Biochemist: The target is the ferric uptake regulation protein: MIDLVYIAILKANRLRPTTVRLAVLSVMSDYEEGTHFTIEKIFDDLISSGVRKSVGSIYRTLKEFEDSGIVIRHQFDSIGTVYESNTGPDHDHTVCVVCGKIKEFYKPEFDSLRKEVVSESKGRLIKHTQTLYVMCEDCL
The starting antibody Fv, numbered sequentially along each chain, is: VH: QVQLKESGPGLVAPSQSLSITCTVSGFSLTDYHVNWIRQPPGKGLEWLGMIFKNGDTAYNSALKSRLSITKDNSKSQVFLKMNSLQTDDTARYYCARSRSRGLRVLLFDYWGQGTLVTVSA VL: DIQMTQTTSSLSASLGDRVTISCRASHDVRKDVNWYQQKPDGTLKLLIYYASKLQSGVPSRFSGSGSGTDYSLTISNLEQEDVATYFCQQSRRLPPTFGGGTKLEIK

Computed backbone of the complex, before any changes:
Amino acid sequence: MIDLVYIAILKANRLRPTTVRLAVLSVMSDYEEGTHFTIEKIFDDLISSGVRKSVGSIYRTLKEFEDSGIVIRHQFDSIGTVYESNTGPDHDHTVCVVCGKIKEFYKPEFDSLRKEVVSESKGRLIKHTQTLYVMCEDCL
Amino acid sequence: QVQLKESGPGLVAPSQSLSITCTVSGFSLTDYHVNWIRQPPGKGLEWLGMIFKNGDTAYNSALKSRLSITKDNSKSQVFLKMNSLQTDDTARYYCARSRSRGLRVLLFDYWGQGTLVTVSA
Amino acid sequence: DIQMTQTTSSLSASLGDRVTISCRASHDVRKDVNWYQQKPDGTLKLLIYYASKLQSGVPSRFSGSGSGTDYSLTISNLEQEDVATYFCQQSRRLPPTFGGGTKLEIK
Repeated sequence: MIDLVYIAILKANRLRPTTVRLAVLSVMSDYEEGTHFTIEKIFDDLISSGVRKSVGSIYRTLKEFEDSGIVIRHQFDSIGTVYESNTGPDHDHTVCVVCGKIKEFYKPEFDSLRKEVVSESKGRLIKHTQTLYVMCEDCL
Repeated sequence: QVQLKESGPGLVAPSQSLSITCTVSGFSLTDYHVNWIRQPPGKGLEWLGMIFKNGDTAYNSALKSRLSITKDNSKSQVFLKMNSLQTDDTARYYCARSRSRGLRVLLFDYWGQGTLVTVSA
Repeated sequence: DIQMTQTTSSLSASLGDRVTISCRASHDVRKDVNWYQQKPDGTLKLLIYYASKLQSGVPSRFSGSGSGTDYSLTISNLEQEDVATYFCQQSRRLPPTFGGGTKLEIK
């Protein structure tokens, strides 16, 4: 069932509520917040829900959602391109170089240091990204 | 500092129209959605409707025929109009901001203080 | 519409206590549950979103949990300023709906 809220979200971002856009939103809405997903995961979950859309159309949809701020796209070494819903405060990531496990973290001490560095440059912070590549506990 | 403040008439006669203004500061109406919620005395909260950052609206279907939500982005104001008031429309009326990013646009992160509207002869 | 039910309408506890307020949805809301505090003067504040995430500026003695249809708000180390009515709200579907509220008093 397509919830009217997804139609409203798309229209508010100047996107016509096409069947592929609504289907991708519906699948994403079932993910736990903070889930990182690939195009392949969206494709598989669409099939499981009885919807068949090409990988190319899903890619274009996710690019439109990235441009609109509905999703965040990450490029992580060793695991490639993943996406997440753009719903929470800024956070940083660890990535296991062996198994590819992604964990989110937030340390206010890093935030304070970044603000200090930006203040010294007399600029304004627009965006930061921080990824720590690790070997996770399970892979030690 | 994010703030929202409602300004309304206080007392309104039955069958008349209600107009309430929500004045916002600390954020732009082009970046966030604004919602109207009411609470009758001694009762719970009821969502009335919202205006999206792009100016589109959504209304509670039970009240849709009587509601109009508009805004003026340059004045940082959102307007609620409700027609054909009855005594059971007596309530505290709130405006609340909701998040415009992601999927979860029905999260009310900042609220106004609310304004009491009494509908009485 | 998705019904949100708070079966406990009022609750009395002592300073320093740990209290838990329950909320049940009529349908699976997939953790799209938020908690609000309404002070006696009528002012409302977001405490918890997405079932368990703490809003910026909210004391860590507030926590949330749950999944599916069953959710709860926990206040540990109760303080006098916590005297309020607490509402759950689902943000999964239009219209967003609220529980009936749980009024917390300190004896």

Structural biologist: All the structures and binding effects we discuss are computed predictions, not measurements.

Biochemist: The first trial is light-chain L94G, at a leucine resting against target L4 and V5. What happens?

Structural biologist: It is predicted to destabilize the complex severely, and no reliable pose emerges. The starting design probably depends on that hydrophobic contact.

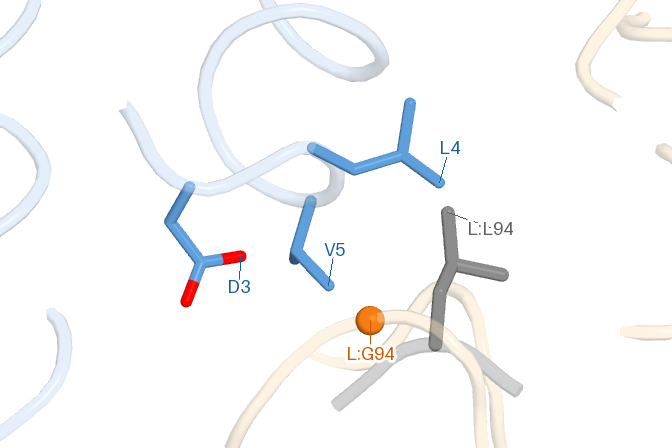
Light-chain L94G near target D3, L4 and V5, with the old side chain gray, the new residue orange and target residues blue. Each close-up shows one of several predicted models, with close polar atoms joined by dashes; the description keeps to bonds found in a majority of the models.

Biochemist: What about heavy-chain R104Y + light-chain K31W? The arginine grazes target Y31, E33 and T87; the lysine forms a salt bridge with target E32.

Structural biologist: The pair is predicted to be strongly deleterious, with no dependable pose. Losing the bridge may contribute, but neither substitution is isolated.

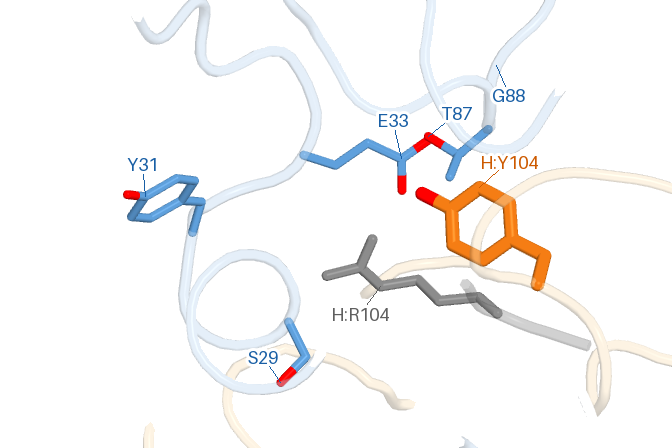
Heavy-chain R104Y, overlaid on the earlier pose, near target Y31, E33 and T87.

Biochemist: And heavy-chain V105I, where valine touches target I9?

Structural biologist: That is predicted to stabilize the complex and becomes the incumbent, our best design so far. Isoleucine reaches both target V5 and I9. Covering more of this nonpolar helix face apparently outweighs losses elsewhere, including heavy-chain R99's hydrogen bond to target T87.

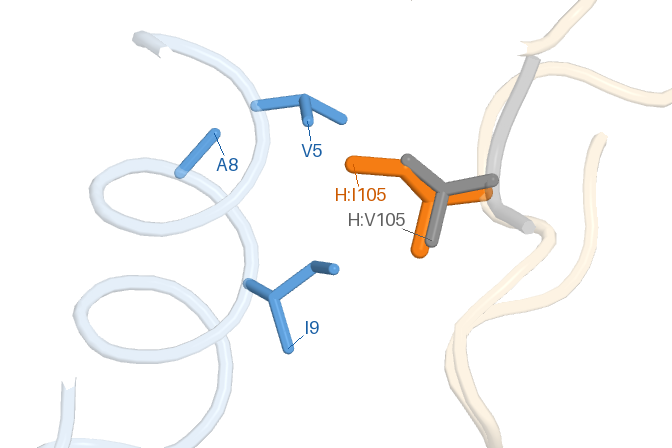
Heavy-chain V105I beside target V5, A8 and I9.

Biochemist: Light-chain R30Y + R92K replaces two arginines that pair with target D30. The second also hydrogen-bonds to target S29's backbone.

Structural biologist: The change is predicted to be neutral, so the incumbent stays. Tyrosine lies against target D30, while lysine keeps its predecessor's interactions and adds a bond to target S29's side chain, perhaps offsetting the lost bridge.

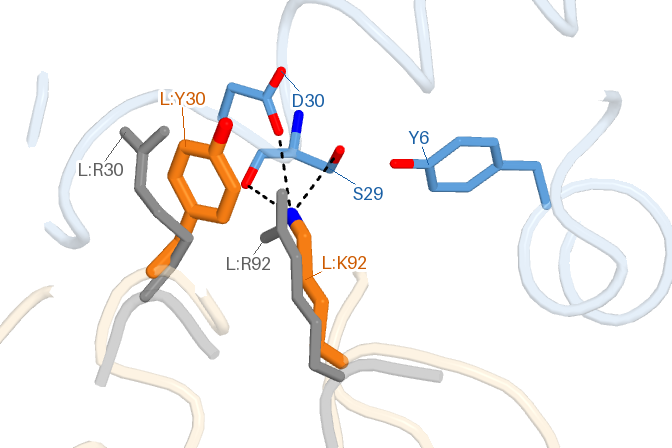
Light-chain R30Y + R92K with target Y6, S29 and D30.

Biochemist: What does heavy-chain I105A do at the contact with target V5 and I9?

Structural biologist: It is predicted to destabilize the complex greatly, leaving the pose uncertain. Alanine is probably too short to fill that hydrophobic space.

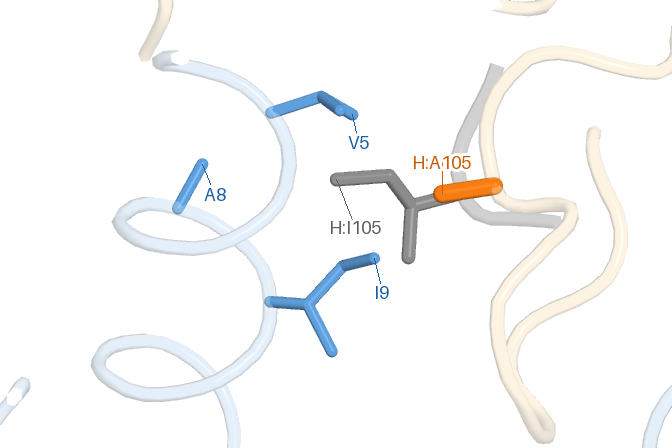
Heavy-chain I105A beside target V5, A8 and I9.

Biochemist: And heavy-chain G102V? In the incumbent, this glycine shares a backbone hydrogen bond with target G69.

Structural biologist: Valine is predicted to be highly deleterious, and no convincing pose results. Such a close backbone approach may leave no room for a side chain.

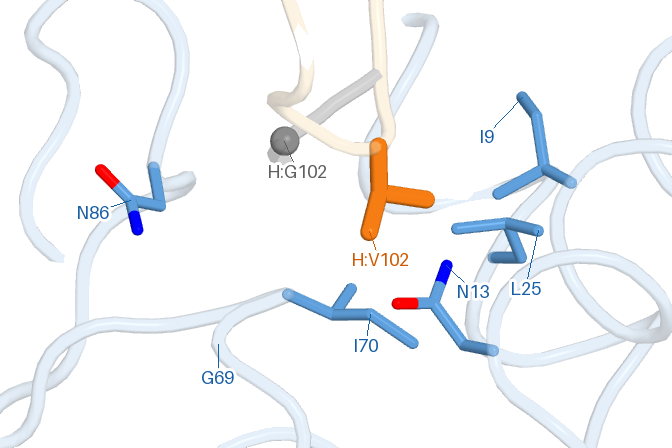
Heavy-chain G102V near target N13, G69, I70 and N86.

Biochemist: Take heavy-chain K53W + light-chain S91D. The lysine hydrogen-bonds to target N13; the serine has no persistent target contact.

Structural biologist: Together they are predicted to be beneficial, and both carry forward. The pose shifts: tryptophan lies against target A12 and R14 and bonds to K11's backbone. Heavy-chain T30 and D31 now engage target R14, while heavy-chain N54 loses its contacts. The broad ring plausibly helps, though the aspartate, still without steady contact, could act indirectly.

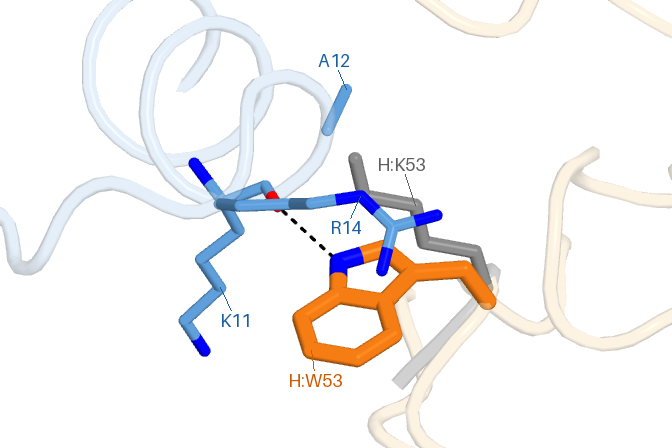
Heavy-chain K53W near target K11, A12 and R14, with the old binder overlaid on the new pose.

Biochemist: How about heavy-chain L103V + light-chain R92K? The leucine sits against target I9, I70 and S85; the arginine holds target S29 and D30.

Structural biologist: This trial is predicted to destabilize the complex. Valine keeps target I9 and I70 and trades S85 for T87, but lysine loses the salt bridge, and heavy-chain G102 loses its bond to target S68. Lysine kept that bridge earlier, so its effect may depend on the pose or accompanying substitution.

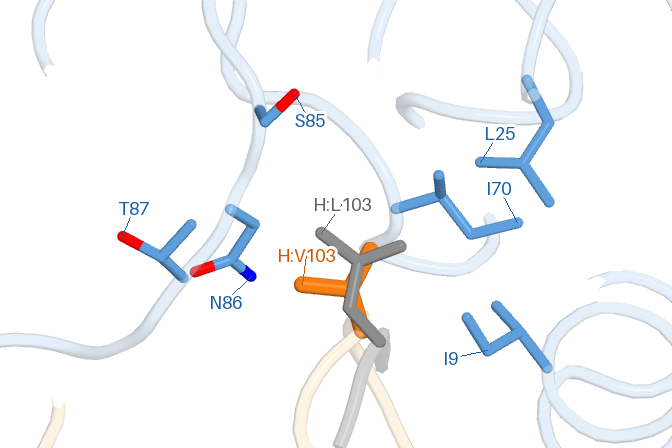
Heavy-chain L103V among target I9, I70, S85 and T87.

Biochemist: Next is heavy-chain G102L + light-chain R92H. The glycine's backbone now bonds to target N13 and S68, and the arginine still holds target S29 and D30.

Structural biologist: A strongly deleterious effect is predicted, without a trustworthy pose. Leucine may crowd the backbone contact, and mostly uncharged histidine would replace a salt bridge poorly. Either could be responsible.

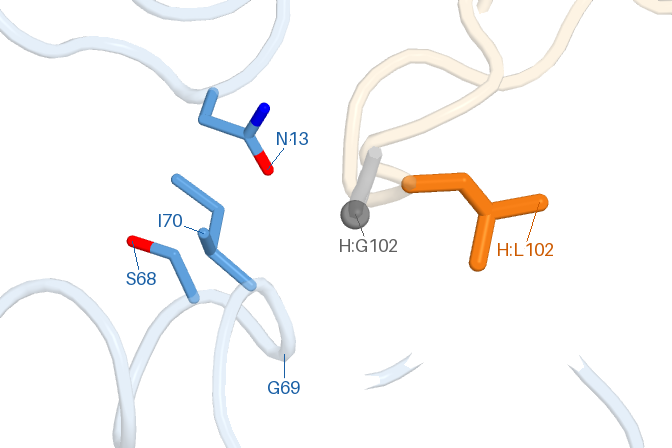
Heavy-chain G102L, overlaid on the earlier pose, near target N13, S68, G69 and I70.

Biochemist: And heavy-chain A58V + light-chain K53V? The alanine has no lasting target contact, and the lysine touches target P89.

Structural biologist: They are predicted to stabilize the complex, giving a new incumbent. Light-chain V53 still touches target P89, and heavy-chain V58 makes no steady contact, so the direct contacts explain little. Elsewhere, heavy-chain H33 and R104 gain bonds to the backbones of target A12 and T87, respectively.

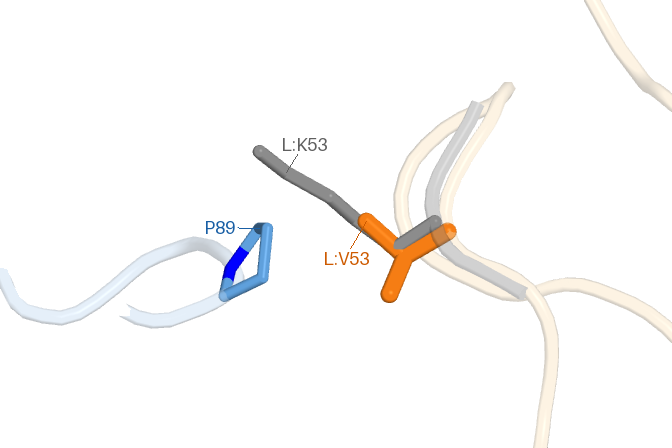
Light-chain K53V beside target P89.

Biochemist: Consider heavy-chain T30L + light-chain K31P. The threonine's backbone bonds to target R14, and the lysine now pairs with target E33.

Structural biologist: That combination is predicted to be deleterious. Leucine preserves the backbone bond, but proline touches target E33 without a salt bridge, and light-chain R30 loses its bond to target Y31. Lost charge or altered loop shape could explain it.

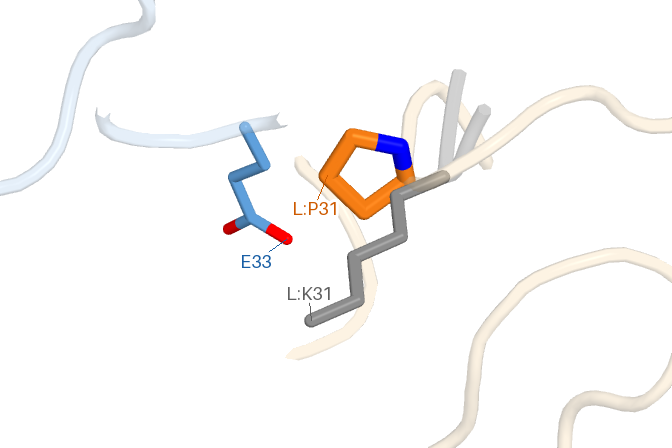
Light-chain K31P beside target E33.

Biochemist: What of heavy-chain W53E + light-chain K31Y? They replace the ring against target K11, A12 and R14, and that same lysine.

Structural biologist: They are predicted to destabilize the complex. Glutamate pairs with target R14, but heavy-chain D31 loses its own bridge there, and the ring's contacts vanish. Tyrosine merely touches target E33. The new charge pair seemingly cannot repay those losses.

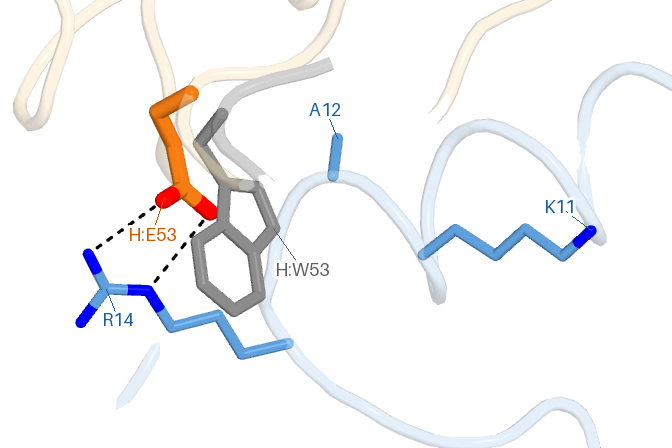
Heavy-chain W53E near target K11, A12 and R14.

Biochemist: And heavy-chain L103I + light-chain R93W? The leucine contacts target I9 and I70; the arginine pairs with target D3.

Structural biologist: This is predicted to be severely deleterious. Isoleucine retains those contacts and adds target T87, while tryptophan gives up the bridge and lies against target I2. Heavy-chain D31 also loses its bridge to target R14. Both lost charge pairing and altered branching may matter.

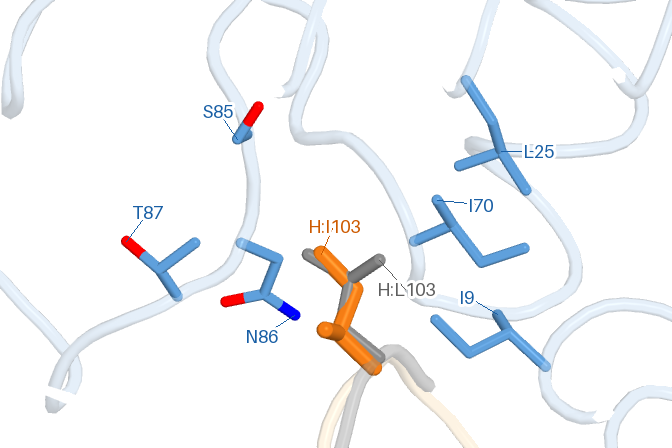
Heavy-chain L103I among target I9, I70 and T87.

Biochemist: Heavy-chain W53F + light-chain Y50F changes two aromatics. The tryptophan bonds to target K11's backbone; the tyrosine bonds to target E33 and touches T87 and G88.

Structural biologist: The pair is predicted to destabilize the complex. Heavy-chain F53 touches only target R14, and light-chain F50 touches target E33 and T87. Phenylalanine cannot make either hydrogen bond and covers less surface, which probably contributes.

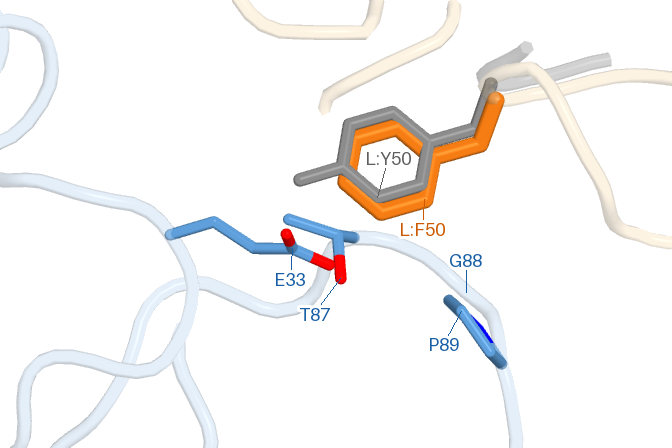
Light-chain Y50F near target E33, T87, G88 and P89.

Biochemist: What about heavy-chain I105L? The isoleucine now rests on target A8, I9 and A12.

Structural biologist: It is predicted to be strongly deleterious. Leucine keeps target A8 and I9 but misses A12, and heavy-chain H33 loses its bond to that alanine. With size unchanged, side-chain shape seems decisive.

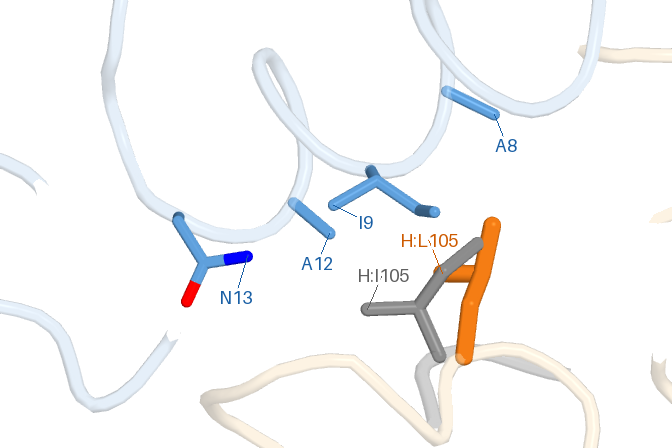
Heavy-chain I105L beside target A8, I9 and A12.

Biochemist: Then comes heavy-chain R101K + R104Y + light-chain D32W + L94G. Heavy-chain R101 touches target S68 near the like-charged target R14, and heavy-chain R104 bonds to target T87's backbone. The aspartate has no steady contact; the leucine touches target L4 and V5.

Structural biologist: The set is predicted to be beneficial and becomes the incumbent. Lysine only brushes the target, perhaps easing repulsion. Tyrosine keeps the backbone bond, and both new rings press against target T87. Glycine's backbone bonds to target D3, while heavy-chain W47 and L106 cover target L4 and V5. That may explain why glycine is now tolerated, although no single substitution can take the credit.

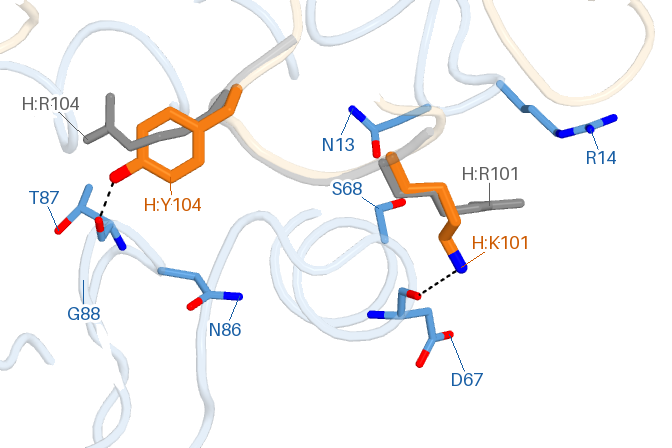
Heavy-chain R101K + R104Y near target R14, S68 and T87.

Biochemist: And heavy-chain W53I + D56S + K101R + light-chain G94L? On the target, the tryptophan contacts K11, A12 and R14, the aspartate pairs with K11, the lysine skims N13, D67 and S68, and the glycine bonds to D3.

Structural biologist: These are predicted to destabilize the complex. Arginine bonds to target D67's backbone and leucine regains target L4 and V5, but isoleucine keeps only target R14, and the salt bridges to target K11 and R14 disappear. Those losses probably outweigh the gains.

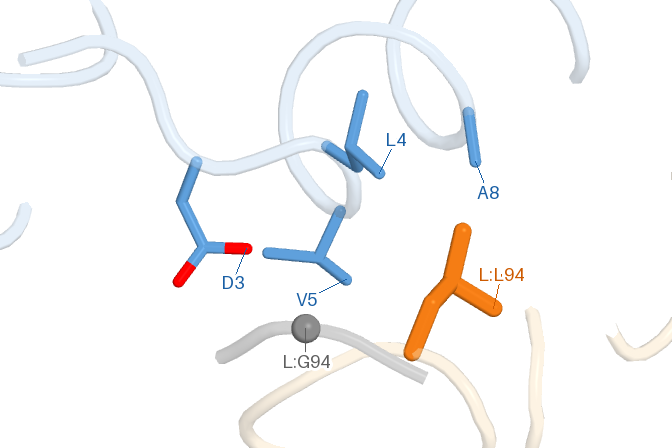
Light-chain G94L near target D3, L4 and V5.

Biochemist: Which design is best overall?

Structural biologist: The incumbent, carrying heavy-chain K53W + A58V + R101K + R104Y + V105I and light-chain D32W + K53V + S91D + L94G. Together these are predicted to stabilize the complex greatly relative to the start, with a confidently modelled interface. Its sequence is: VH: QVQLKESGPGLVAPSQSLSITCTVSGFSLTDYHVNWIRQPPGKGLEWLGMIFWNGDTVYNSALKSRLSITKDNSKSQVFLKMNSLQTDDTARYYCARSRSKGLYILLFDYWGQGTLVTVSA VL: DIQMTQTTSSLSASLGDRVTISCRASHDVRKWVNWYQQKPDGTLKLLIYYASVLQSGVPSRFSGSGSGTDYSLTISNLEQEDVATYFCQQDRRGPPTFGGGTKLEIK

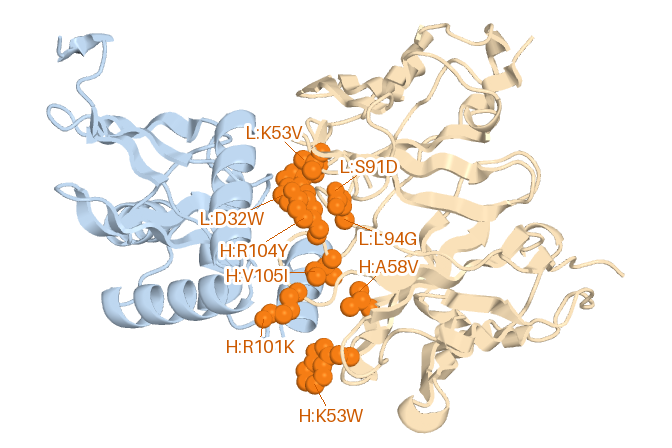
The whole final complex, with the target pale blue, the binder pale orange and side chains that differ from the start as orange spheres.

Biochemist: So what does this target want from a binder?

Structural biologist: The predictions favor a closely fitted hydrophobic center: heavy-chain I105 against target A8, I9 and A12, heavy-chain L103 against target I9 and I70, and heavy-chain G102 letting the backbones meet. They also favor large aromatics, with heavy-chain W53 by target K11, A12 and R14, and heavy-chain Y104 and light-chain W32 and Y50 on target T87. Around these sit complementary charges: heavy-chain D31 and D56 meet target R14 and K11, while light-chain K31 and R92 meet target E33 and D30.

The clearest things to avoid are shrinking or reshaping heavy-chain I105 and adding bulk at heavy-chain G102. Replacing heavy-chain W53 or removing the positive charges at light-chain 31, 92 and 93 also looks unfavorable, though that evidence comes from combined substitutions. Glycine at light-chain 94 appears acceptable only when other residues cover target L4 and V5.